The target was a dATP/dGTP diphosphohydrolase N-terminal domain-containing protein, possibly just one domain of it.

Target sequence: MSTKTKMKPLPKWFNGDVYPKGGTVENIFTGEPAELNANELSMYDLIMGLTMILERTGYRSEKLMKDHRRGLDWFRRANALAYMILLD

Starting nanobody, numbered sequentially along the chain: QVQLVESGGGSVQAGGSLRLSCAASGTTDSVFAYGWFRQAPGKEREGVAALRTVDGRTYYADSVKGRFTVSLDNAKNTVYLQMNSLKPEDTALYYCAASDRFLVFGIDPDSFSYWGQGTQVTVSA

Backbone model:
Amino acid sequence: MSTKTKMKPLPKWFNGDVYPKGGTVENIFTGEPAELNANELSMYDLIMGLTMILERTGYRSEKLMKDHRRGLDWFRRANALAYMILLD
Amino acid sequence: QVQLVESGGGSVQAGGSLRLSCAASGTTDSVFAYGWFRQAPGKEREGVAALRTVDGRTYYADSVKGRFTVSLDNAKNTVYLQMNSLKPEDTALYYCAASDRFLVFGIDPDSFSYWGQGTQVTVSA
Repeated sequence: MSTKTKMKPLPKWFNGDVYPKGGTVENIFTGEPAELNANELSMYDLIMGLTMILERTGYRSEKLMKDHRRGLDWFRRANALAYMILLD
Repeated sequence: QVQLVESGGGSVQAGGSLRLSCAASGTTDSVFAYGWFRQAPGKEREGVAALRTVDGRTYYADSVKGRFTVSLDNAKNTVYLQMNSLKPEDTALYYCAASDRFLVFGIDPDSFSYWGQGTQVTVSA
């Protein structure tokens, strides 16, 4: 049995950049690393971008807040351990 | 979308200084890095300097460290490149670039999605 779970497809609403490969990212506050596959890396980039935009704009965009919640929900289901390290 | 307009290029003698400006407009709240790149005739485009908007961290090519400074005026959405102690080797077309990706590291041109038209810098001996 493969030690790597099948990569969860990005949802149709996804409008961020799609990375061809995964990689290691670190929590920006703690430095703790997490390994992400290509789609998880792509969604993490979108989630963090949305977080920064929402902070800069005072959390007023209903569309961006919806996308942010949907992204978090997708990521939690895709990789719960990485979610705990990077996004909790 | 982000629009970038460079200015400040020109001709200067070696040892001189120039300051390039890049006015950013559009969805600039989505910009997580600004960069300066240059391309001399017959050479590949190379990264010169970059600034991350999240924390203000800067990156420089070894060839310009100590001579060039990148900065951002958030109120004006304007990025600057102060170029001191210019050498003939600095002659190139200089581009301003911006990234809407949170995952931007260093001065790799592949990380930048928006580009200006370029401004020429010519340094004579």

All structures and binding outcomes here were computed rather than measured.

## Round 1

Following the nanobody replacements Phe32 to Trp, Phe102 to Ile and Leu103 to Glu, predicted binding was reduced. In the starting design, the first template, CDR1's Phe32 lay against the target's Gly49, Met52, Ile53 and Arg56. In CDR3, Phe102 covered target Met48 and Met52, and Leu103 touched target Tyr19, Leu41, Tyr44 and Asp45. The variant had no reliable pose, perhaps because these largely nonpolar contacts were all disturbed together.

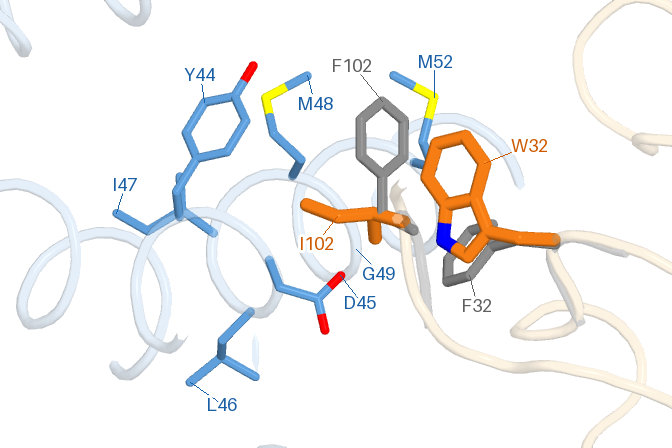
Phe102 to Ile and Phe32 to Trp, overlaid on the template pose near target Asp45, Met48 and Met52, with old side chains gray, new ones orange and target residues blue. Throughout, dashed lines are the polar contacts of just the one model drawn; a bond that most other predictions lack is treated as absent in the text.

## Round 2

Ser30 to Gly, Thr53 to Ile and Leu103 to Glu computed as unfavorable for binding, and the nanobody could not be confidently placed. Ser30 had touched the target's Ile53, while the nanobody's Thr53, in CDR2, had hydrogen-bonded to target Arg56. Glutamate at 103 would probably be repelled by target Asp45.

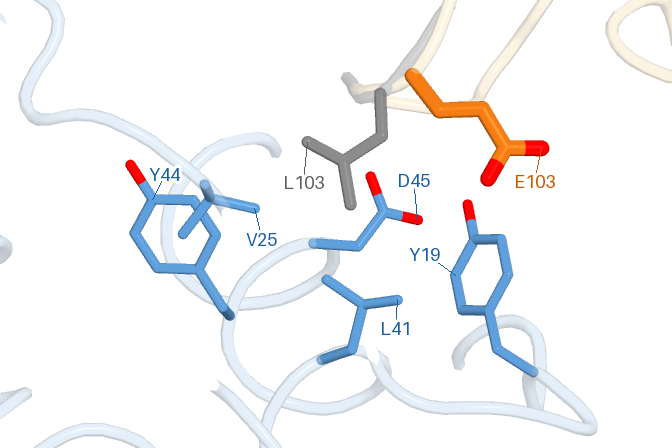
Leu103 to Glu, overlaid on the template pose near target Tyr19, Leu41 and Asp45.

## Round 3

With Thr53 to Ser, Val54 to Ile and Phe102 to Tyr, the modelled complex seemed more loosely bound, with an uncertain pose. Val54 had rested on target Met52. All three replacements were conservative, though tyrosine's hydroxyl may have been a poor match for the target methionines beside Phe102.

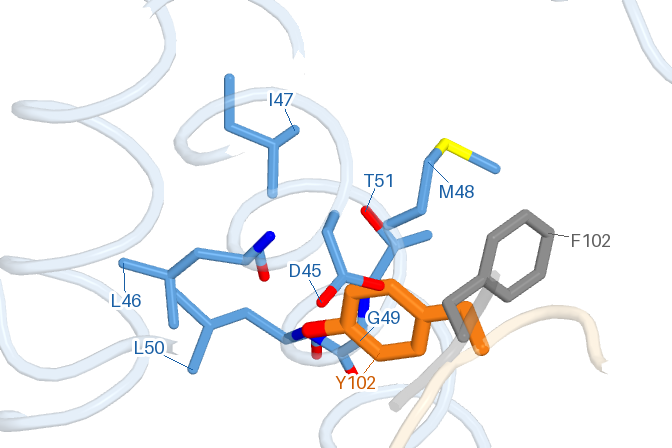
Phe102 to Tyr, overlaid on the template pose near target Asp45, Met48 and Gly49.

## Round 4

With Thr53 to Trp, Val54 to Phe and Leu103 to Lys in place, the target was predicted to be engaged worse than by the template. No dependable pose emerged. Two large rings may have crowded the target's Met52 and Arg56, and lysine put a charge where leucine had met mostly hydrophobic neighbors.

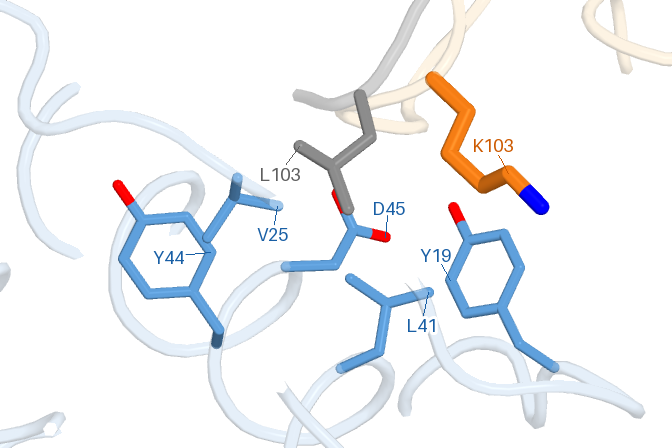
Leu103 to Lys, overlaid on the template pose near target Leu41, Tyr44 and Asp45.

## Round 5

As a result of Phe32 to Gly, Arg101 to Gln and Leu103 to Gln, predicted affinity was lost, and the pose became doubtful. Arg101 had lain against target Tyr19 and formed a salt bridge with target Asp17, which neutral glutamine cannot do. Removing Phe32's ring and making position 103 polar plausibly added to the cost.

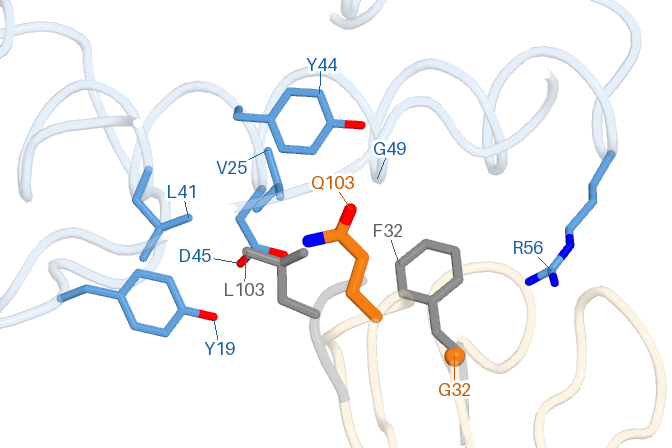
Leu103 to Gln and Phe32 to Gly, overlaid on the template pose near target Tyr44, Asp45 and Gly49.

## Round 6

The variant with Phe32 to Arg, Asp100 to Pro and Leu103 to Val was predicted to bind worse, and gave no trustworthy pose. Proline removed a negative charge near target Asp17, but also restricted the loop's backbone. Arginine at 32 might have been repelled by target Arg56, and valine had less reach than leucine.

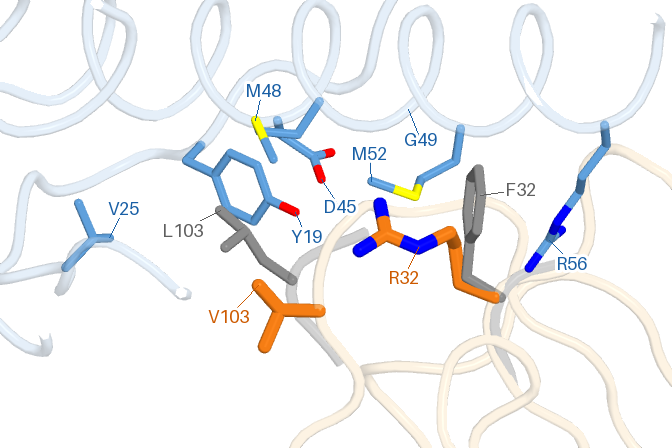
Leu103 to Val and Phe32 to Arg, overlaid on the template pose near target Asp45, Met52 and Arg56.

## Round 7

Following Phe32 to Arg, Arg101 to Thr and Phe102 to Tyr, modelled binding was again reduced, with no settled pose. Threonine could not keep the salt bridge to target Asp17, and both rings on the target helix gave way to more polar groups. Any of these could have been responsible.

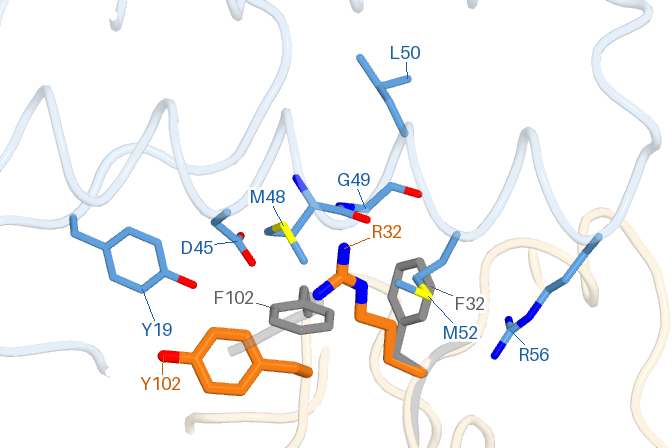
Phe102 to Tyr and Phe32 to Arg, overlaid on the template pose near target Met48, Met52 and Arg56.

## Round 8

Computed against the template, Ser30 to Ala, Phe32 to Val and Val54 to Ala came out negative for binding. The placement was unreliable, but the smaller side chains presumably covered less of the target's Met52 and Ile53.

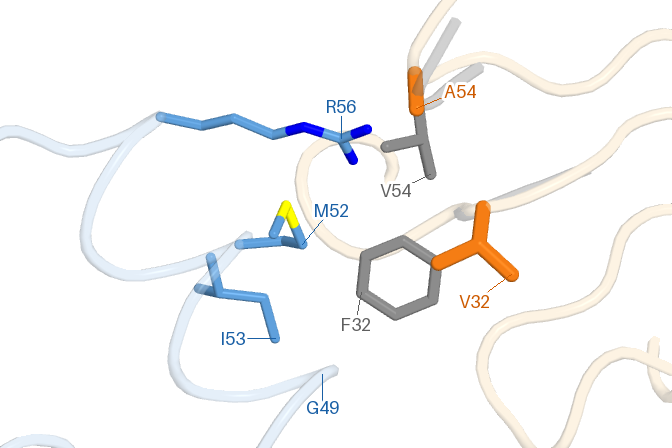
Phe32 to Val and Val54 to Ala, overlaid on the template pose near target Met52 and Ile53.

## Round 9

With Val54 to Ile, Asp100 to Lys and Gly106 to Ser, the modelled complex seemed far more tightly bound, and this variant became the template. Ile54 kept valine's contact with target Met52, and position 106 had no consistent target contact before or after. Lys100 only grazed target Asp45, but the like-charge pairing with target Asp17 was gone. That relief was a plausible source of the gain, although the replacements were not tested separately.

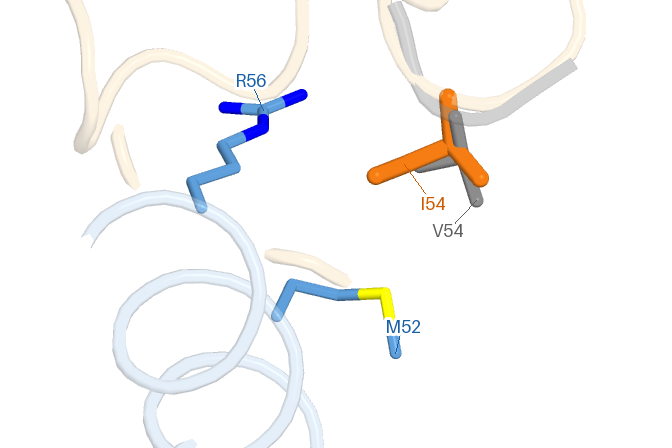
Val54 to Ile beside target Met52 and Arg56.

## Round 10

With Ile54 to Glu, Arg101 to Asp and Phe102 to Trp in place, predicted engagement was much worse than the new template's, and no credible pose remained. Aspartate at 101 would turn attraction to target Asp17 into repulsion. Glutamate was also an unlikely partner for target Met52, and tryptophan may have been too bulky.

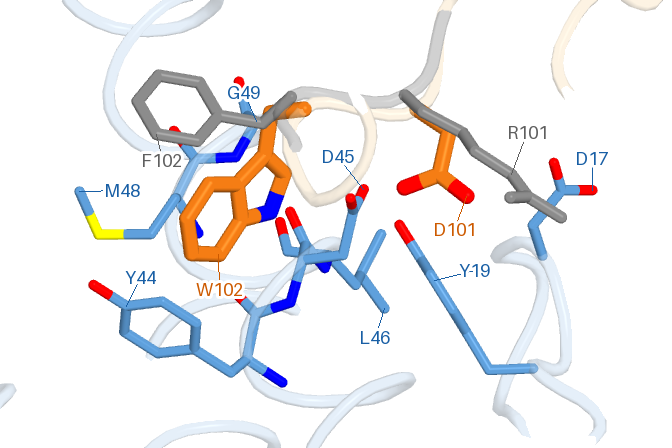
Phe102 to Trp and Arg101 to Asp, overlaid on the template pose near target Asp17, Asp45 and Met48.

## Round 11

Phe32 to Glu, Arg101 to His and Phe102 to Tyr brought a large loss of predicted affinity and left the pose in doubt. Short, mostly neutral histidine was probably a poor substitute in the salt bridge to target Asp17, while glutamate offered little to the nonpolar surface Phe32 had covered.

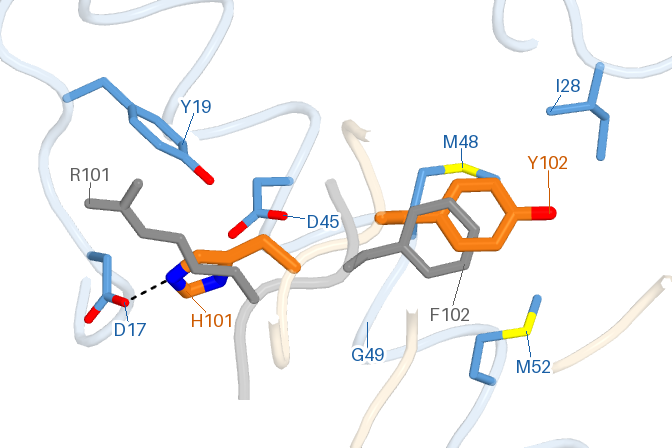
Phe102 to Tyr and Arg101 to His near target Asp17, Tyr19 and Met48.

## Round 12

The variant carrying Asp29 to Tyr, Thr53 to Arg and Phe102 to Tyr was expected to bind far worse, and could not be placed with confidence. Asp29, through its backbone, and Thr53 had both hydrogen-bonded to target Arg56, which a second arginine might repel. Tyrosine at 102 had now appeared in several losses, though never alone.

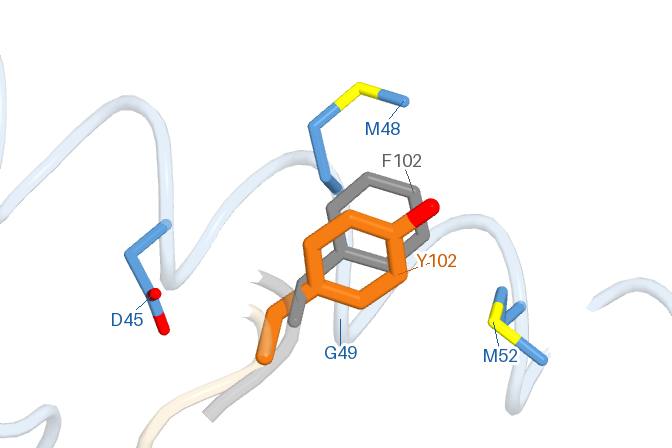
Phe102 to Tyr near target Asp45, Met48 and Met52.

## Round 13

Following Arg101 to Asn, Phe102 to Asp and Leu103 to Glu, predicted binding fell sharply, with no reliable pose. The backbones of Phe102 and Leu103 had both hydrogen-bonded to target Asp45. Putting two carboxylates there, while removing the charge that paired with target Asp17, probably set the loop against an already acidic surface.

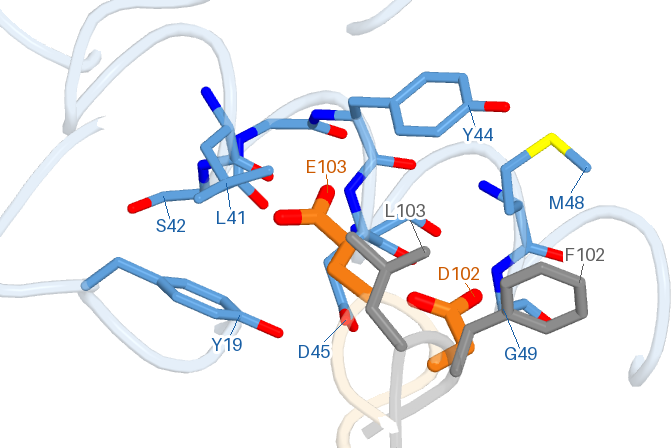
Phe102 to Asp and Leu103 to Glu, overlaid on the template pose near target Tyr44, Asp45 and Met48.

## Round 14

Ser30 to Lys, Phe32 to Tyr and Thr53 to Lys computed as strongly negative for binding, again with an uncertain pose. Phe32 and Thr53 had both contacted target Arg56, and Ser30 the nearby target Ile53. Added positive charge seemed ill suited to this end of the site.

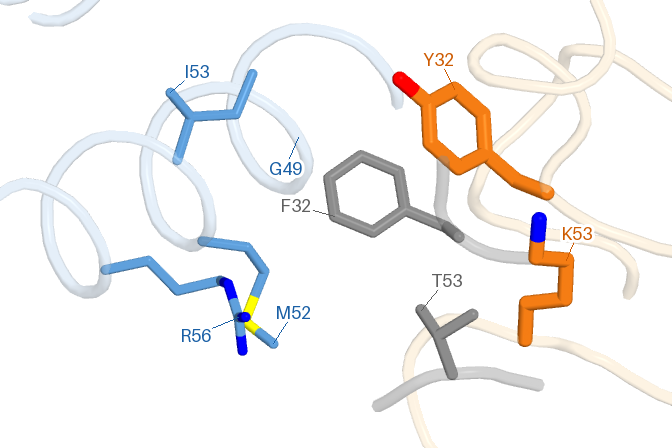
Phe32 to Tyr and Thr53 to Lys near target Met52, Ile53 and Arg56.

## Round 15

With Asp29 to Tyr, Ser30 to Leu and Arg101 to Lys, the predicted complex seemed much more tightly bound, and all three replacements entered the template. Position 29 traded its backbone bond to target Arg56 for packing against target Leu64, and position 30 moved from target Ile53 to Asn15. Lys101 preserved the salt bridge to target Asp17 and the contact with Tyr19.

Lys100 now lay against target Gly16, hydrogen-bonded to the backbone of target Asn15, and used its own backbone to bond with target Asp17. Phe32 lost touch with target Met52, and Thr53 lost its bond to target Arg56. The firmer hold on the target's loop apparently outweighed those losses, though no single replacement could be credited. Since Tyr29 was also present in round 12, its partners there were the likelier problem.

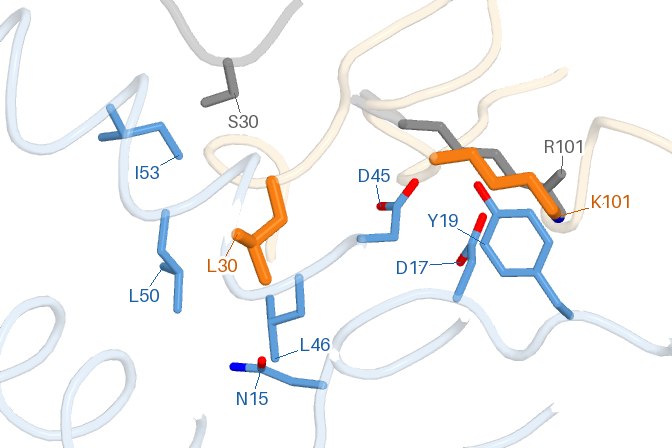
Arg101 to Lys and Ser30 to Leu near target Asn15, Asp17, Tyr19 and Ile53.

## Round 16

With Tyr29 to Met, Ser99 to Phe and Val104 to Gly in place, the target was predicted to be engaged far worse than by the template. Met29 only brushed target Ile53 and Leu64, Phe99 lost serine's faint contact with target Asp17, and Gly104 gave up valine's packing on target Tyr19. Lys100's backbone bond to target Asp17 also disappeared, suggesting that the hold on the target's loop had loosened.

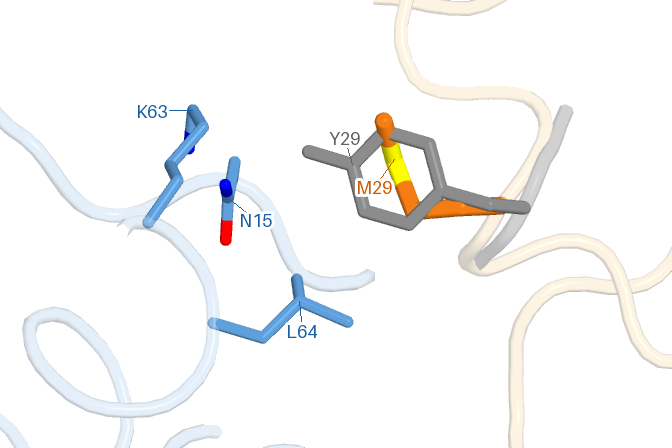
Tyr29 to Met near target Asn15, Lys63 and Leu64.

## Round 17

As a result of Leu30 to Ile, Ala33 to Leu and Lys101 to Arg, predicted affinity was essentially neither gained nor lost, so the template stayed. Ile30 touched target Leu46 as well as Asn15, Tyr29 gained hydrogen bonds to target Asn15 and Lys63, and position 33 still made no regular contact. Arg101 remained against target Asp17 and Tyr19, but without the salt bridge. The gains and that loss may have cancelled.

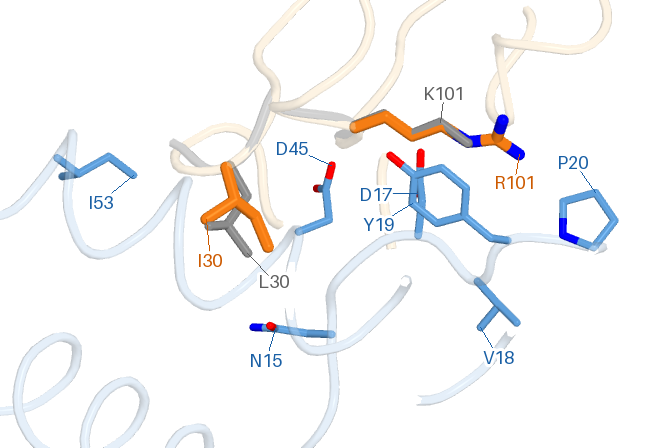
Lys101 to Arg and Leu30 to Ile near target Asn15, Asp17 and Tyr19.

## Round 18

The variant with Leu30 to Ser, Phe102 to Leu and Leu103 to Arg was predicted to bind far worse, and in a different pose. Ser30 left target Asn15 and merely skimmed Ile53 and Arg56. Leu102 touched target Asp45 and Gly49 but neither methionine. Arg103 formed a salt bridge with target Asp45, yet lost target Tyr44, and both backbone bonds to Asp45 vanished. The new ion pair apparently could not make up for the original fit.

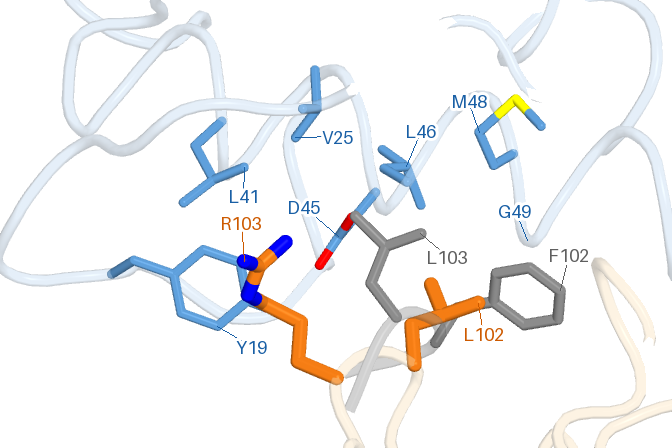
Leu103 to Arg and Phe102 to Leu near target Leu41, Asp45 and Met48.

## What the target wants

The best design came from round 15. It carried Tyr29, Leu30, Ile54, Lys100, Lys101 and Ser106, had a confidently modelled interface, and was predicted to bind far better than the start.

Final sequence: QVQLVESGGGSVQAGGSLRLSCAASGTTYLVFAYGWFRQAPGKEREGVAALRTIDGRTYYADSVKGRFTVSLDNAKNTVYLQMNSLKPEDTALYYCAASKKFLVFSIDPDSFSYWGQGTQVTVSA

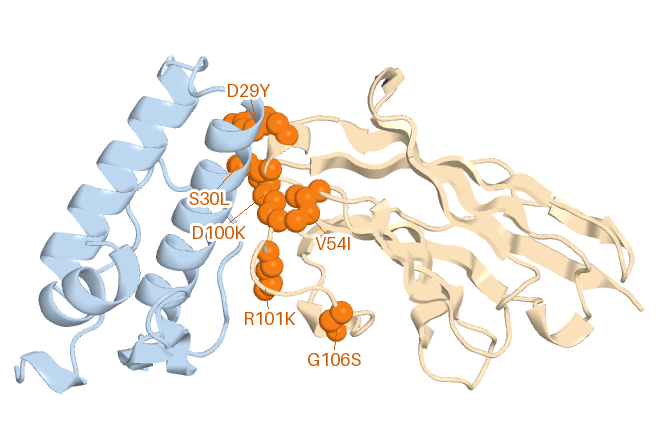
The final complex, with the target pale blue, the nanobody pale orange and side chains differing from the start as orange spheres.

The predictions favored a positively charged, then hydrophobic, stretch of CDR3. Lysine at 100 and lysine or arginine at 101 suited the target's loop around Asp17, which also accepted a hydrogen bond from the nanobody's Ser113. Phe102 covered target Met48, Gly49 and Met52, Leu103 met target Tyr44, and both backbones bonded to target Asp45. Val104 added packing on target Tyr19.

In CDR1, the models favored Phe32 over target Gly49 and Ile53, tyrosine at 29 against target Leu64, and leucine or isoleucine at 30 by target Asn15. CDR2's Ile54 contributed a backbone bond to target Arg56.

The predictions argued against acidic residues near target Asp17 and Asp45, added positive charge near target Arg56, and replacing Phe32, Phe102 or Leu103, even conservatively. Because replacements always came in groups, each of these preferences remains an inference.